# Designing an antibody against a ketosteroid isomerase-like protein

The starting design is an antibody Fv, a pair of heavy and light variable domains, modelled against a ketosteroid isomerase-like protein from Pseudoteredinibacter.

Target: MTDVLIQTRLQLLKDFAQAWNDHDIDALMACMAEGCRFDSSAGADVFGKRAEGVEAVKASYEAIFTVFPDAKWNEDSHFVAGDRGVSEWRFTGTKADGSSVNLMGCDLFVFEGDKILVKDSYRKNPA

Starting design: VH: EVQLQQSGAELVKAGASVKLSCPASGLTSTVYLDHWVKQRPEQGLEWIGRIDSINRKTKFDPKFQGKATITADTSSNTAYLQLSSLTSEDTAVYYCARFVPGLIWYWGQGTTLTVSS VL: DIQMTQSSSSFSVSLGDRVTITCKATEDVSELVAWYQQKPGSAPRLLISGASILQTGVPSRFSGSGSGKDYTLSITSLQTEDVATYYCQQIFNGSGTFGGGTKLEIK

Co-folded model of the target and the binder:
């Protein structure tokens, strides 16, 4: 794994986080590989709720902006190890009952070239 | 409290364009989506599209692509719907609706557009 | 695109009835469904958001439920002021698609 590819992937994660904070669906999808997958942090299955393919992933990202129009991923930090990567952040937003969400979380990534093939999301579960 | 005071009724000739406005008052948040909805006489609600307050990006129902343009002016806190190449099918009431955090919707009173031949 | 289908366009009902209006989405919309009441000459009134969250000032005889693709608005003990048209709306994919509406008429 070359230093150039590692730095490219690290910059990809930074750009992806910025796209999330800008609520920029086009920029988000430009980071995703063909055949991508998104496993959201909540759902009925052991992996949460799985979206497979560009259209399903795009719709699932749009749903997050619908639920949390004020969503922010704060104090994001990133690292890359080969074909894998991690983003850590503090998620904030307003829930449907008007109360605040303020939780640490992370994304586990699988890369394909200079794109994200898998985004696997986790959030802290308050007691 | 948020209030949407839509512009008054419009009578416009077929083939022309019209721009409807939705000024908002009472807003304390800069985060919202402004949606537009069409309702023809005796018909159901049709979603036209919306604009995001943060990034100004729009999304439209495919049937309104090329017909409708949605813009906003932050200095006046006003959303706009422009309709082009008007026909009798565009005769309807047009609602603006603001979606804010907490799954909350505020609706304007509607603007009646009549397209004459 | 996600389509919303309300199975009945109208119901003939009696005062005091329990009324159930259904809405089916073409895709799983993750409970991002709103229900509206509309009377002639008025803007739609939001009753329910998030499939089941009753809005302030809406009588408790209204309730919403559902998950996945299937959603329901229920009215217990129907009142005269409940005569209106009811719409569902999905907002899952960043749009706002409405169902075709269900009109309640008193017998």
């Amino acid at each position: 794994m070359t230093d150039v590819l590692i730095q490219t992937r690290l910059q990809l994660l930074k750009d992806f986080a910025q796209a999330w904070n800008d609520h920029d669906i086009d920029a988000l999808m430009a980071c995703m590989a063909e055949g991508c997958r998104f496993d959201s942090s909540a759902g009925a299955d052991v992996f949460g709720k799985r979206a497979e393919g560009v259209e399903a992933v795009k719709a699932s990202y749009e749903a997050i902006f619908t639920v949390f129009p004020d969503a922010k991923w704060n104090e994001d930090s990133h690292f890359v190890a080969g074909d894998r990567g991690v983003s850590e952040w503090r998620f904030t937003g307003t829930k449907a009952d008007g109360s605040s969400v303020n939780l640490m979380g992370c994304d586990l990534f699988v890369f394909e070239g200079d794109k994200i093939l898998v985004k696997d999301s986790y959030r802290k579960n308050p007691a | 409290e948020v209030q949407l005071q839509q512009s008054g009724a419009e009578l416009v000739k077929a083939g022309a364009s019209v721009k409807l406005s939705c000024p908002a008052s009472g807003l304390t948040s800069t985060v919202y989506l402004d949606h537009w909805v069409k309702q023809r006489p005796e018909q159901g609600l049709e979603w036209i599209g919306r604009i995001d307050s943060i990034n100004r990006k729009t999304k439209f129902d495919p049937k309104f692509q090329g017909k409708a343009t949605i813009t906003a002016d932050t200095s006046s806190n006003t959303a706009y719907l422009q309709l082009s190449s008007l026909t009798s099918e565009d005769t309807a009431v047009y609602y603006c609706a603001r979606f804010v955090p907490g799954l909350i919707w505020y609706w304007g009173q509607g603007t009646t557009l009549t397209v004459s031949s | 695109d996600i389509q919303m289908t309300q199975s009945s366009s109208s119901f003939s009902v009696s005062l005091g009835d329990r009324v159930t209006i259904t809405c089916k989405a073409t895709e799983d919309v993750s409970e991002l469904v709103a229900w509206y009441q509309q009377k002639p000459g008025s803007a739609p009134r939001l009753l329910i958001s998030g499939a089941s969250i009753l809005q302030t000032g809406v009588p408790s005889r209204f309730s919403g439920s559902g998950s996945g693709k299937d959603y329901t608005l229920s009215i217990t003990s129907l009142q005269t002021e409940d005569v209106a048209t009811y719409y569902c709306q999905q907002i899952f994919n960043g749009s706002g698609t409405f169902g075709g509406g269900t009109k309640l008429e008193i017998k």

H: and L: mark the antibody's heavy and light chains, and residues without a prefix belong to the target. Numbering runs sequentially along each chain and follows no antibody convention. Every structure and outcome here is computed, with nothing measured in an assay.

The light chain lies along a target helix, with L:Phe92 against Ala59 and Ala63, L:Leu32 against Ala63 and Val67, and L:Ile91 against Thr66. Nearby, L:Asp28 and L:Ser30 make polar contacts with Lys49. The heavy chain's CDR-H3 loop covers Thr66, Pro69, Asp70, Thr94 and Ala96, while H:Val31 also rests on Pro69 and Asp70. CDR-H2 supplies hydrogen bonds and salt bridges around Asp22, His23, Asp24, Asp26 and Glu62.

Each step mutates the best design so far and is compared with it.

## Step 1: L:Asn93 to Leu

Problem: What is the expected binding outcome of L:Asn93 to Leu?

Solution: Binding is likely to be greatly impaired. The CDR-L3 asparagine only grazes Glu62, yet with leucine the model finds no reliable placement for the antibody. So faint a contact does not explain the loss. A hydrophobic group may sit poorly beside the acid, or asparagine may help shape the loop. Asparagine stays.

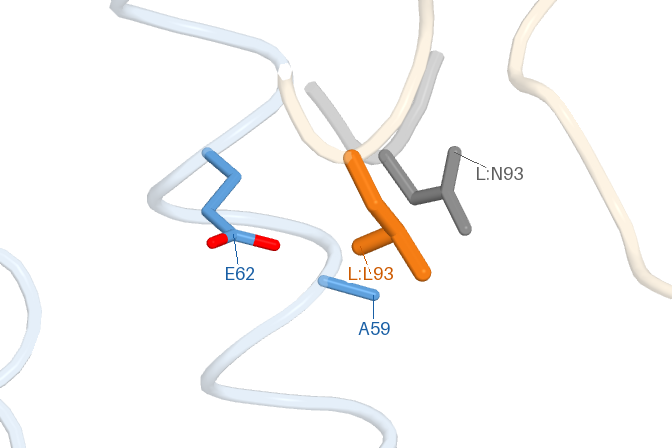
L:Asn93 to Leu near Ala59 and Glu62, with the old side chain gray, the new one orange and target residues blue. Throughout, dashed lines are the polar contacts of just the one model drawn; a bond that most other predictions lack is treated as absent in the text.

## Step 2: H:Pro101 to Trp

Problem: In what direction, if any, would H:Pro101 to Trp move predicted binding?

Solution: Sharply downward. This CDR-H3 proline nestles against Pro69, Asp70 and Thr94, whereas the tryptophan variant has no dependable bound structure. Proline is compact and restrains the backbone, so a large indole probably both crowds the site and loosens the loop. The mutation is dropped.

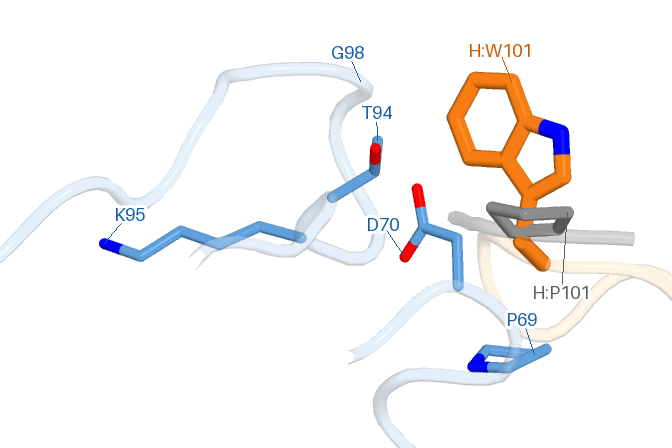
H:Pro101 to Trp beside Pro69, Asp70, Thr94, Lys95 and Gly98.

## Step 3: H:Phe99 to Arg

Problem: Does H:Phe99 to Arg improve or worsen binding?

Solution: It is predicted to worsen it. The phenyl ring in CDR-H3 lies against Thr66 and Pro69, and with arginine the docking becomes uncertain. A broad nonpolar face plausibly suits the threonine methyl and proline ring better than a flexible, charged chain. Phenylalanine remains.

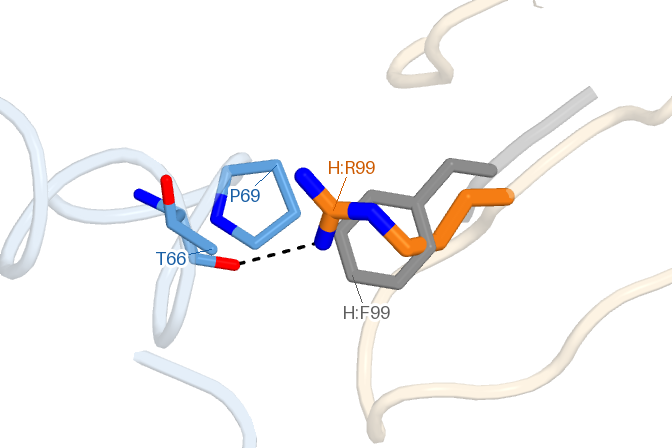
H:Phe99 to Arg beside Thr66 and Pro69.

## Step 4: L:Ile53 to Tyr

Problem: Does L:Ile53 to Tyr compromise recognition of the target?

Solution: No, predicted recognition is about the same. Isoleucine in CDR-L2 just brushes Ala96, while the larger tyrosine rests against it. Covering a small alanine at the edge of the interface apparently adds little. The mutation is not kept.

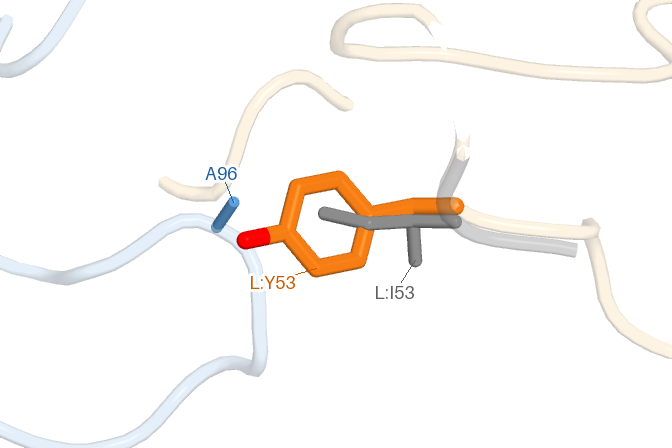
L:Ile53 to Tyr next to Ala96.

## Step 5: H:Gly102 to Arg

Problem: Is H:Gly102 to Arg bad news for binding?

Solution: No, the prediction is neutral. This CDR-H3 glycine skims Thr94, Lys95 and Ala96. Arginine lies along Thr94, Ala96 and Gly98 and hydrogen-bonds to the backbone of Ala96 and Asp97. However, H:Phe99 loses its packing on Pro69, and H:Pro101 its packing on Thr94. The gains and losses seem to cancel, and glycine is retained.

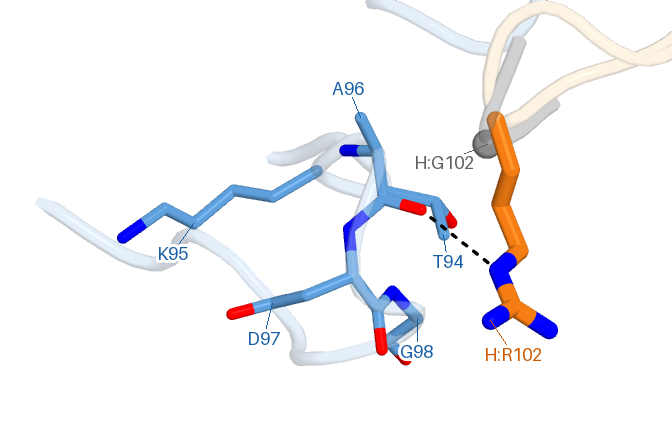
H:Gly102 to Arg beside the target stretch from Thr94 to Gly98.

## Step 6: H:Leu103 to Asn

Problem: How is H:Leu103 to Asn expected to affect binding?

Solution: Binding is likely to be comparable. Both side chains reach from CDR-H3 to Ala96. They are similar in size but differ in polarity, which suggests that this contact does not demand a hydrophobic residue. With nothing gained, leucine stays.

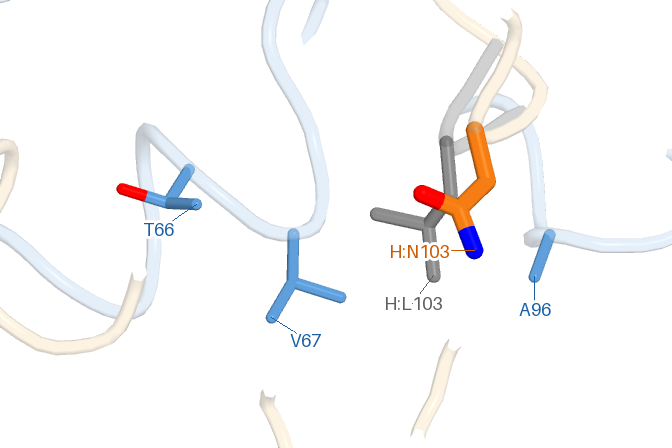
H:Leu103 to Asn near Thr66, Val67 and Ala96.

## Step 7: H:Lys59 to Gly

Problem: Which way, if at all, would H:Lys59 to Gly move binding?

Solution: Far downward, by prediction. The CDR-H2 lysine forms a salt bridge with Glu62, and the glycine variant cannot be placed on the target with confidence. Losing the positive charge is a likely cause, though glycine may also make the backbone too flexible. Lysine is kept.

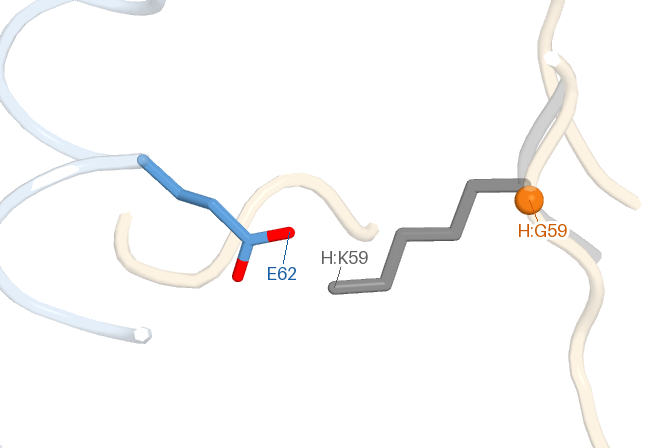
H:Lys59 to Gly opposite Glu62.

## Step 8: H:Asn55 to Gln

Problem: Can you tell whether H:Asn55 to Gln improves or worsens binding?

Solution: It worsens computed binding. Asparagine in CDR-H2 hydrogen-bonds to the backbone of Asp22 and His23, but with glutamine no convincing complex emerges. Both carry an amide, so length is the probable issue: an extra methylene could push it out of register with the target backbone. The mutation is discarded.

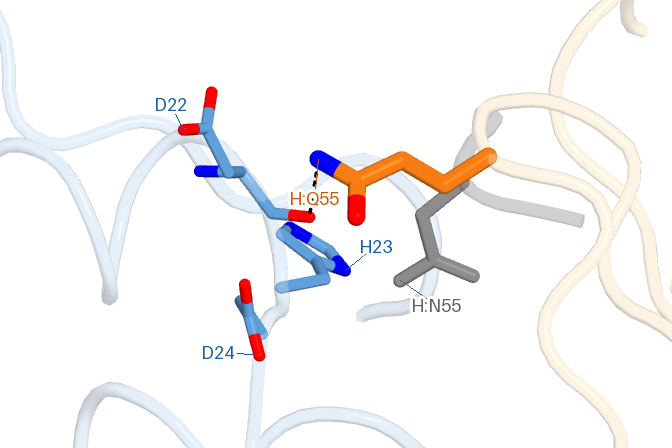
H:Asn55 to Gln beside Asp22, His23 and Asp24.

## Step 9: H:Thr30 to Asp, H:Leu33 to Tyr and H:Arg56 to Gly

Problem: Do H:Thr30 to Asp, H:Leu33 to Tyr and H:Arg56 to Gly together compromise recognition?

Solution: No, predicted recognition improves. The first two positions are in CDR-H1 and the third is in CDR-H2, and none holds a steady target contact before or after. The antibody shifts, and H:Gly102 gains a backbone-to-backbone hydrogen bond with Thr66. Meanwhile H:Val31 leaves Pro69 and Asp70, and H:Asn55 loses its bond to His23.

The benefit appears indirect, perhaps through loop shape, and cannot be assigned to any one mutation. All three are carried forward.

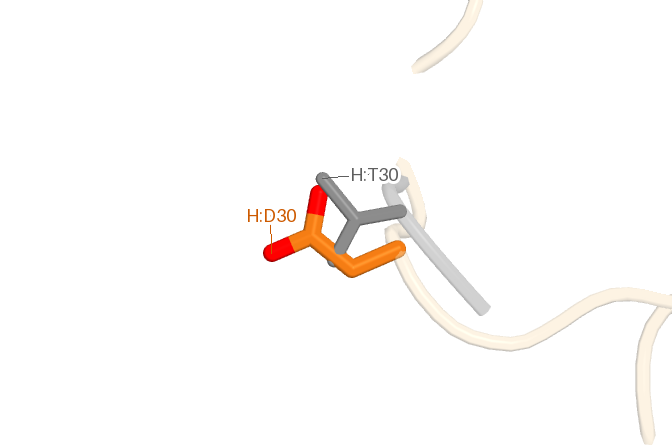
H:Thr30 to Asp, with the old binder laid onto the new pose and no target residue close enough to draw.

## Step 10: L:Leu32 to Asn

Problem: Does L:Leu32 to Asn spell trouble for binding?

Solution: Yes, predicted binding suffers badly. In the best design so far, this CDR-L1 leucine presses on Ala63 and Thr66. With asparagine, the bound arrangement is no longer reliable. The methyl groups on this helix face probably need a nonpolar partner, and an amide would shed water there for little return. Leucine remains.

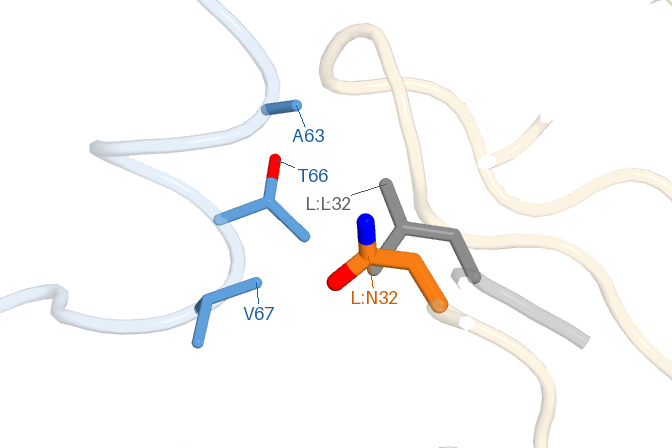
L:Leu32 to Asn against Ala63, Thr66 and Val67.

## Step 11: H:Trp105 to Phe

Problem: What binding outcome is expected from H:Trp105 to Phe?

Solution: Binding is likely improved. Neither aromatic residue keeps a steady hold on the target from this CDR-H3 position, but the antibody shifts again. H:Val31 returns to Pro69 and Asp70, and H:Tyr33 now meets Pro69. The bond from H:Gly102 to Thr66 disappears, as does the packing of L:Asp28 on Lys49 and of L:Phe92 on Ser60.

The smaller ring may let the loops settle more favorably, although these exchanges do not establish the cause. The mutation is adopted.

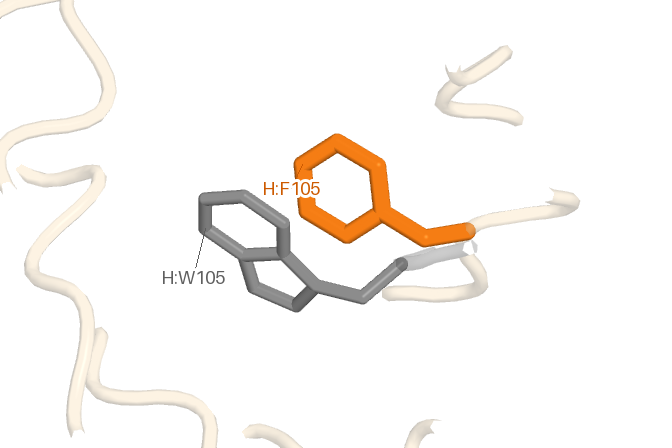
H:Trp105 to Phe, with no target residue near enough to be drawn.

## Step 12: H:Phe99 to Thr

Problem: In what direction, if any, would H:Phe99 to Thr move binding?

Solution: Downward, according to the model. Phenylalanine spans Thr66 and Pro69, while the short threonine makes no lasting target contact. L:Leu32 also loses its packing on Thr66. Together with the arginine in step 3, this suggests that the site needs both reach and a nonpolar surface. Phenylalanine stays.

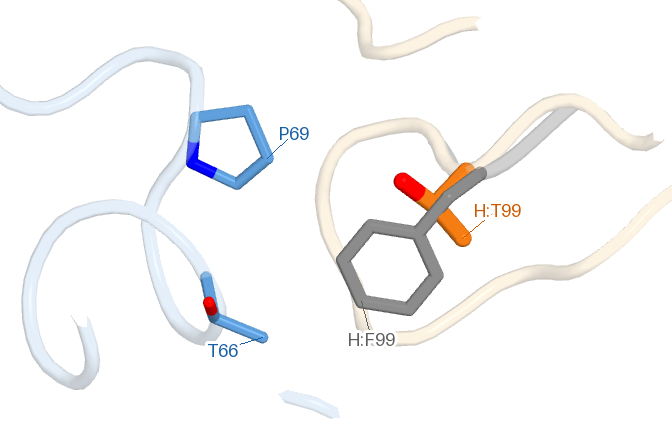
H:Phe99 to Thr facing Thr66 and Pro69.

## Step 13: L:Ile91 to Tyr

Problem: Does L:Ile91 to Tyr help or harm binding?

Solution: It is predicted to harm it greatly. Either residue at this CDR-L3 position sits against Thr66 and hydrogen-bonds to it through the antibody backbone, so the contacts do not explain the drop. The bulkier ring may strain the surrounding loops. Isoleucine is retained.

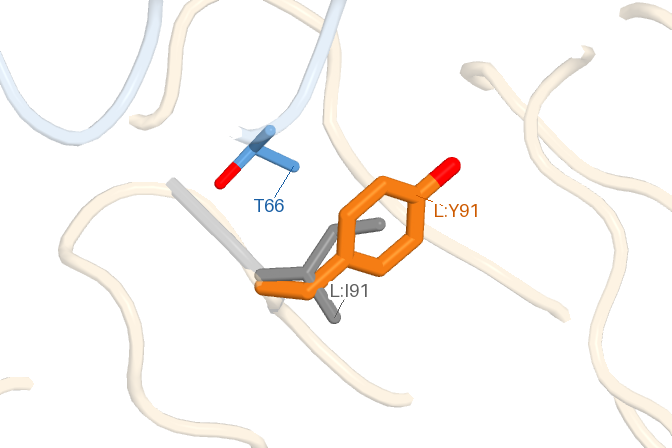
L:Ile91 to Tyr next to Thr66.

## Step 14: H:Gly102 to Ala

Problem: Does H:Gly102 to Ala compromise recognition of the target?

Solution: No, computed recognition improves. Where glycine only skims Thr94, Lys95 and Ala96, alanine sets a methyl group against Ala96. H:Tyr33 loses contact with Pro69, but H:Phe99 and H:Pro101 keep the packing they lost with arginine in step 5. A small addition seems to fill the gap without disturbing those neighbors, and may also steady the loop. The mutation is kept.

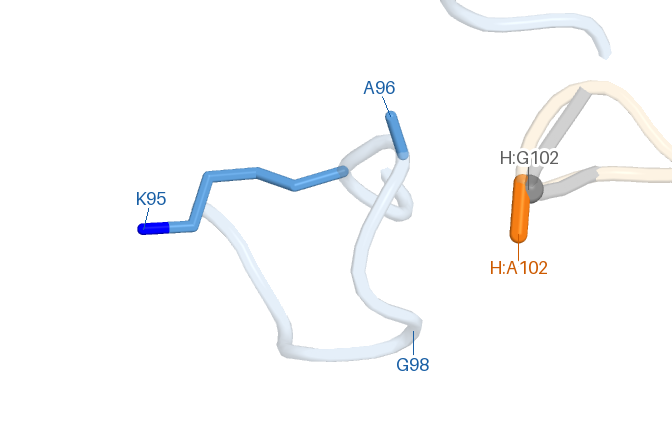
H:Gly102 to Ala beside Lys95, Ala96 and Gly98.

## The resulting design

The best design overall carries H:Thr30 to Asp, H:Leu33 to Tyr, H:Arg56 to Gly, H:Gly102 to Ala and H:Trp105 to Phe, with the light chain unchanged. Its predicted binding is far better than the starting design's, and its interface is modelled with confidence.

Final design: VH: EVQLQQSGAELVKAGASVKLSCPASGLTSDVYYDHWVKQRPEQGLEWIGRIDSINGKTKFDPKFQGKATITADTSSNTAYLQLSSLTSEDTAVYYCARFVPALIFYWGQGTTLTVSS VL: DIQMTQSSSSFSVSLGDRVTITCKATEDVSELVAWYQQKPGSAPRLLISGASILQTGVPSRFSGSGSGKDYTLSITSLQTEDVATYYCQQIFNGSGTFGGGTKLEIK

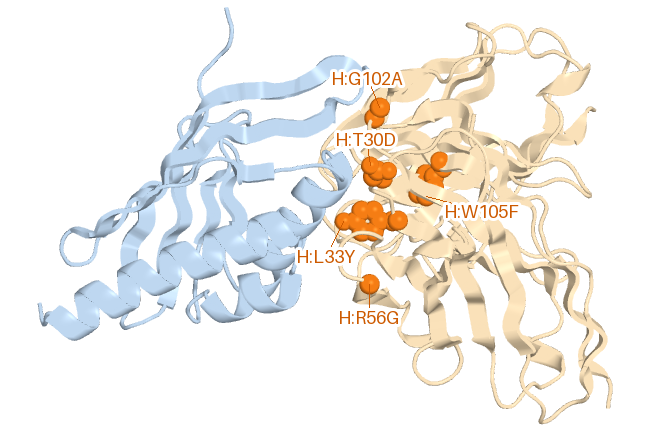
The whole final complex, with the target pale blue, the binder pale orange and side chains that differ from the start as orange spheres.

## What this target wants from a binder

The predictions favor close nonpolar packing from Ala63 to Pro69 and on toward Thr94. That means an aromatic ring at H:Phe99, aliphatic side chains at L:Leu32 and L:Ile91, and the compact H:Pro101. L:Phe92 and H:Val31 extend this surface, though neither is varied here.

Polar partners surround that core. The short amide of H:Asn55 suits the Asp22 and His23 backbone, H:Lys57 pairs with Asp24 and Asp26, and L:Asp28 and L:Ser30 meet Lys49. Glu62 appears to want a positive charge. Its salt bridge comes from H:Arg50 in the final model, although the predictions also favor keeping H:Lys59, its original partner.

Near Ala96, they favor the small H:Ala102, while the substitutions at H:Leu103 and L:Ile53 make little difference. Positions without steady contacts also deserve attention, as H:Phe105 and the joint mutations of step 9 show.

The predictions argue against bulky rings in place of H:Pro101 or L:Ile91, polar replacements for H:Phe99 or L:Leu32, a longer amide at H:Asn55, glycine for H:Lys59 and leucine for L:Asn93.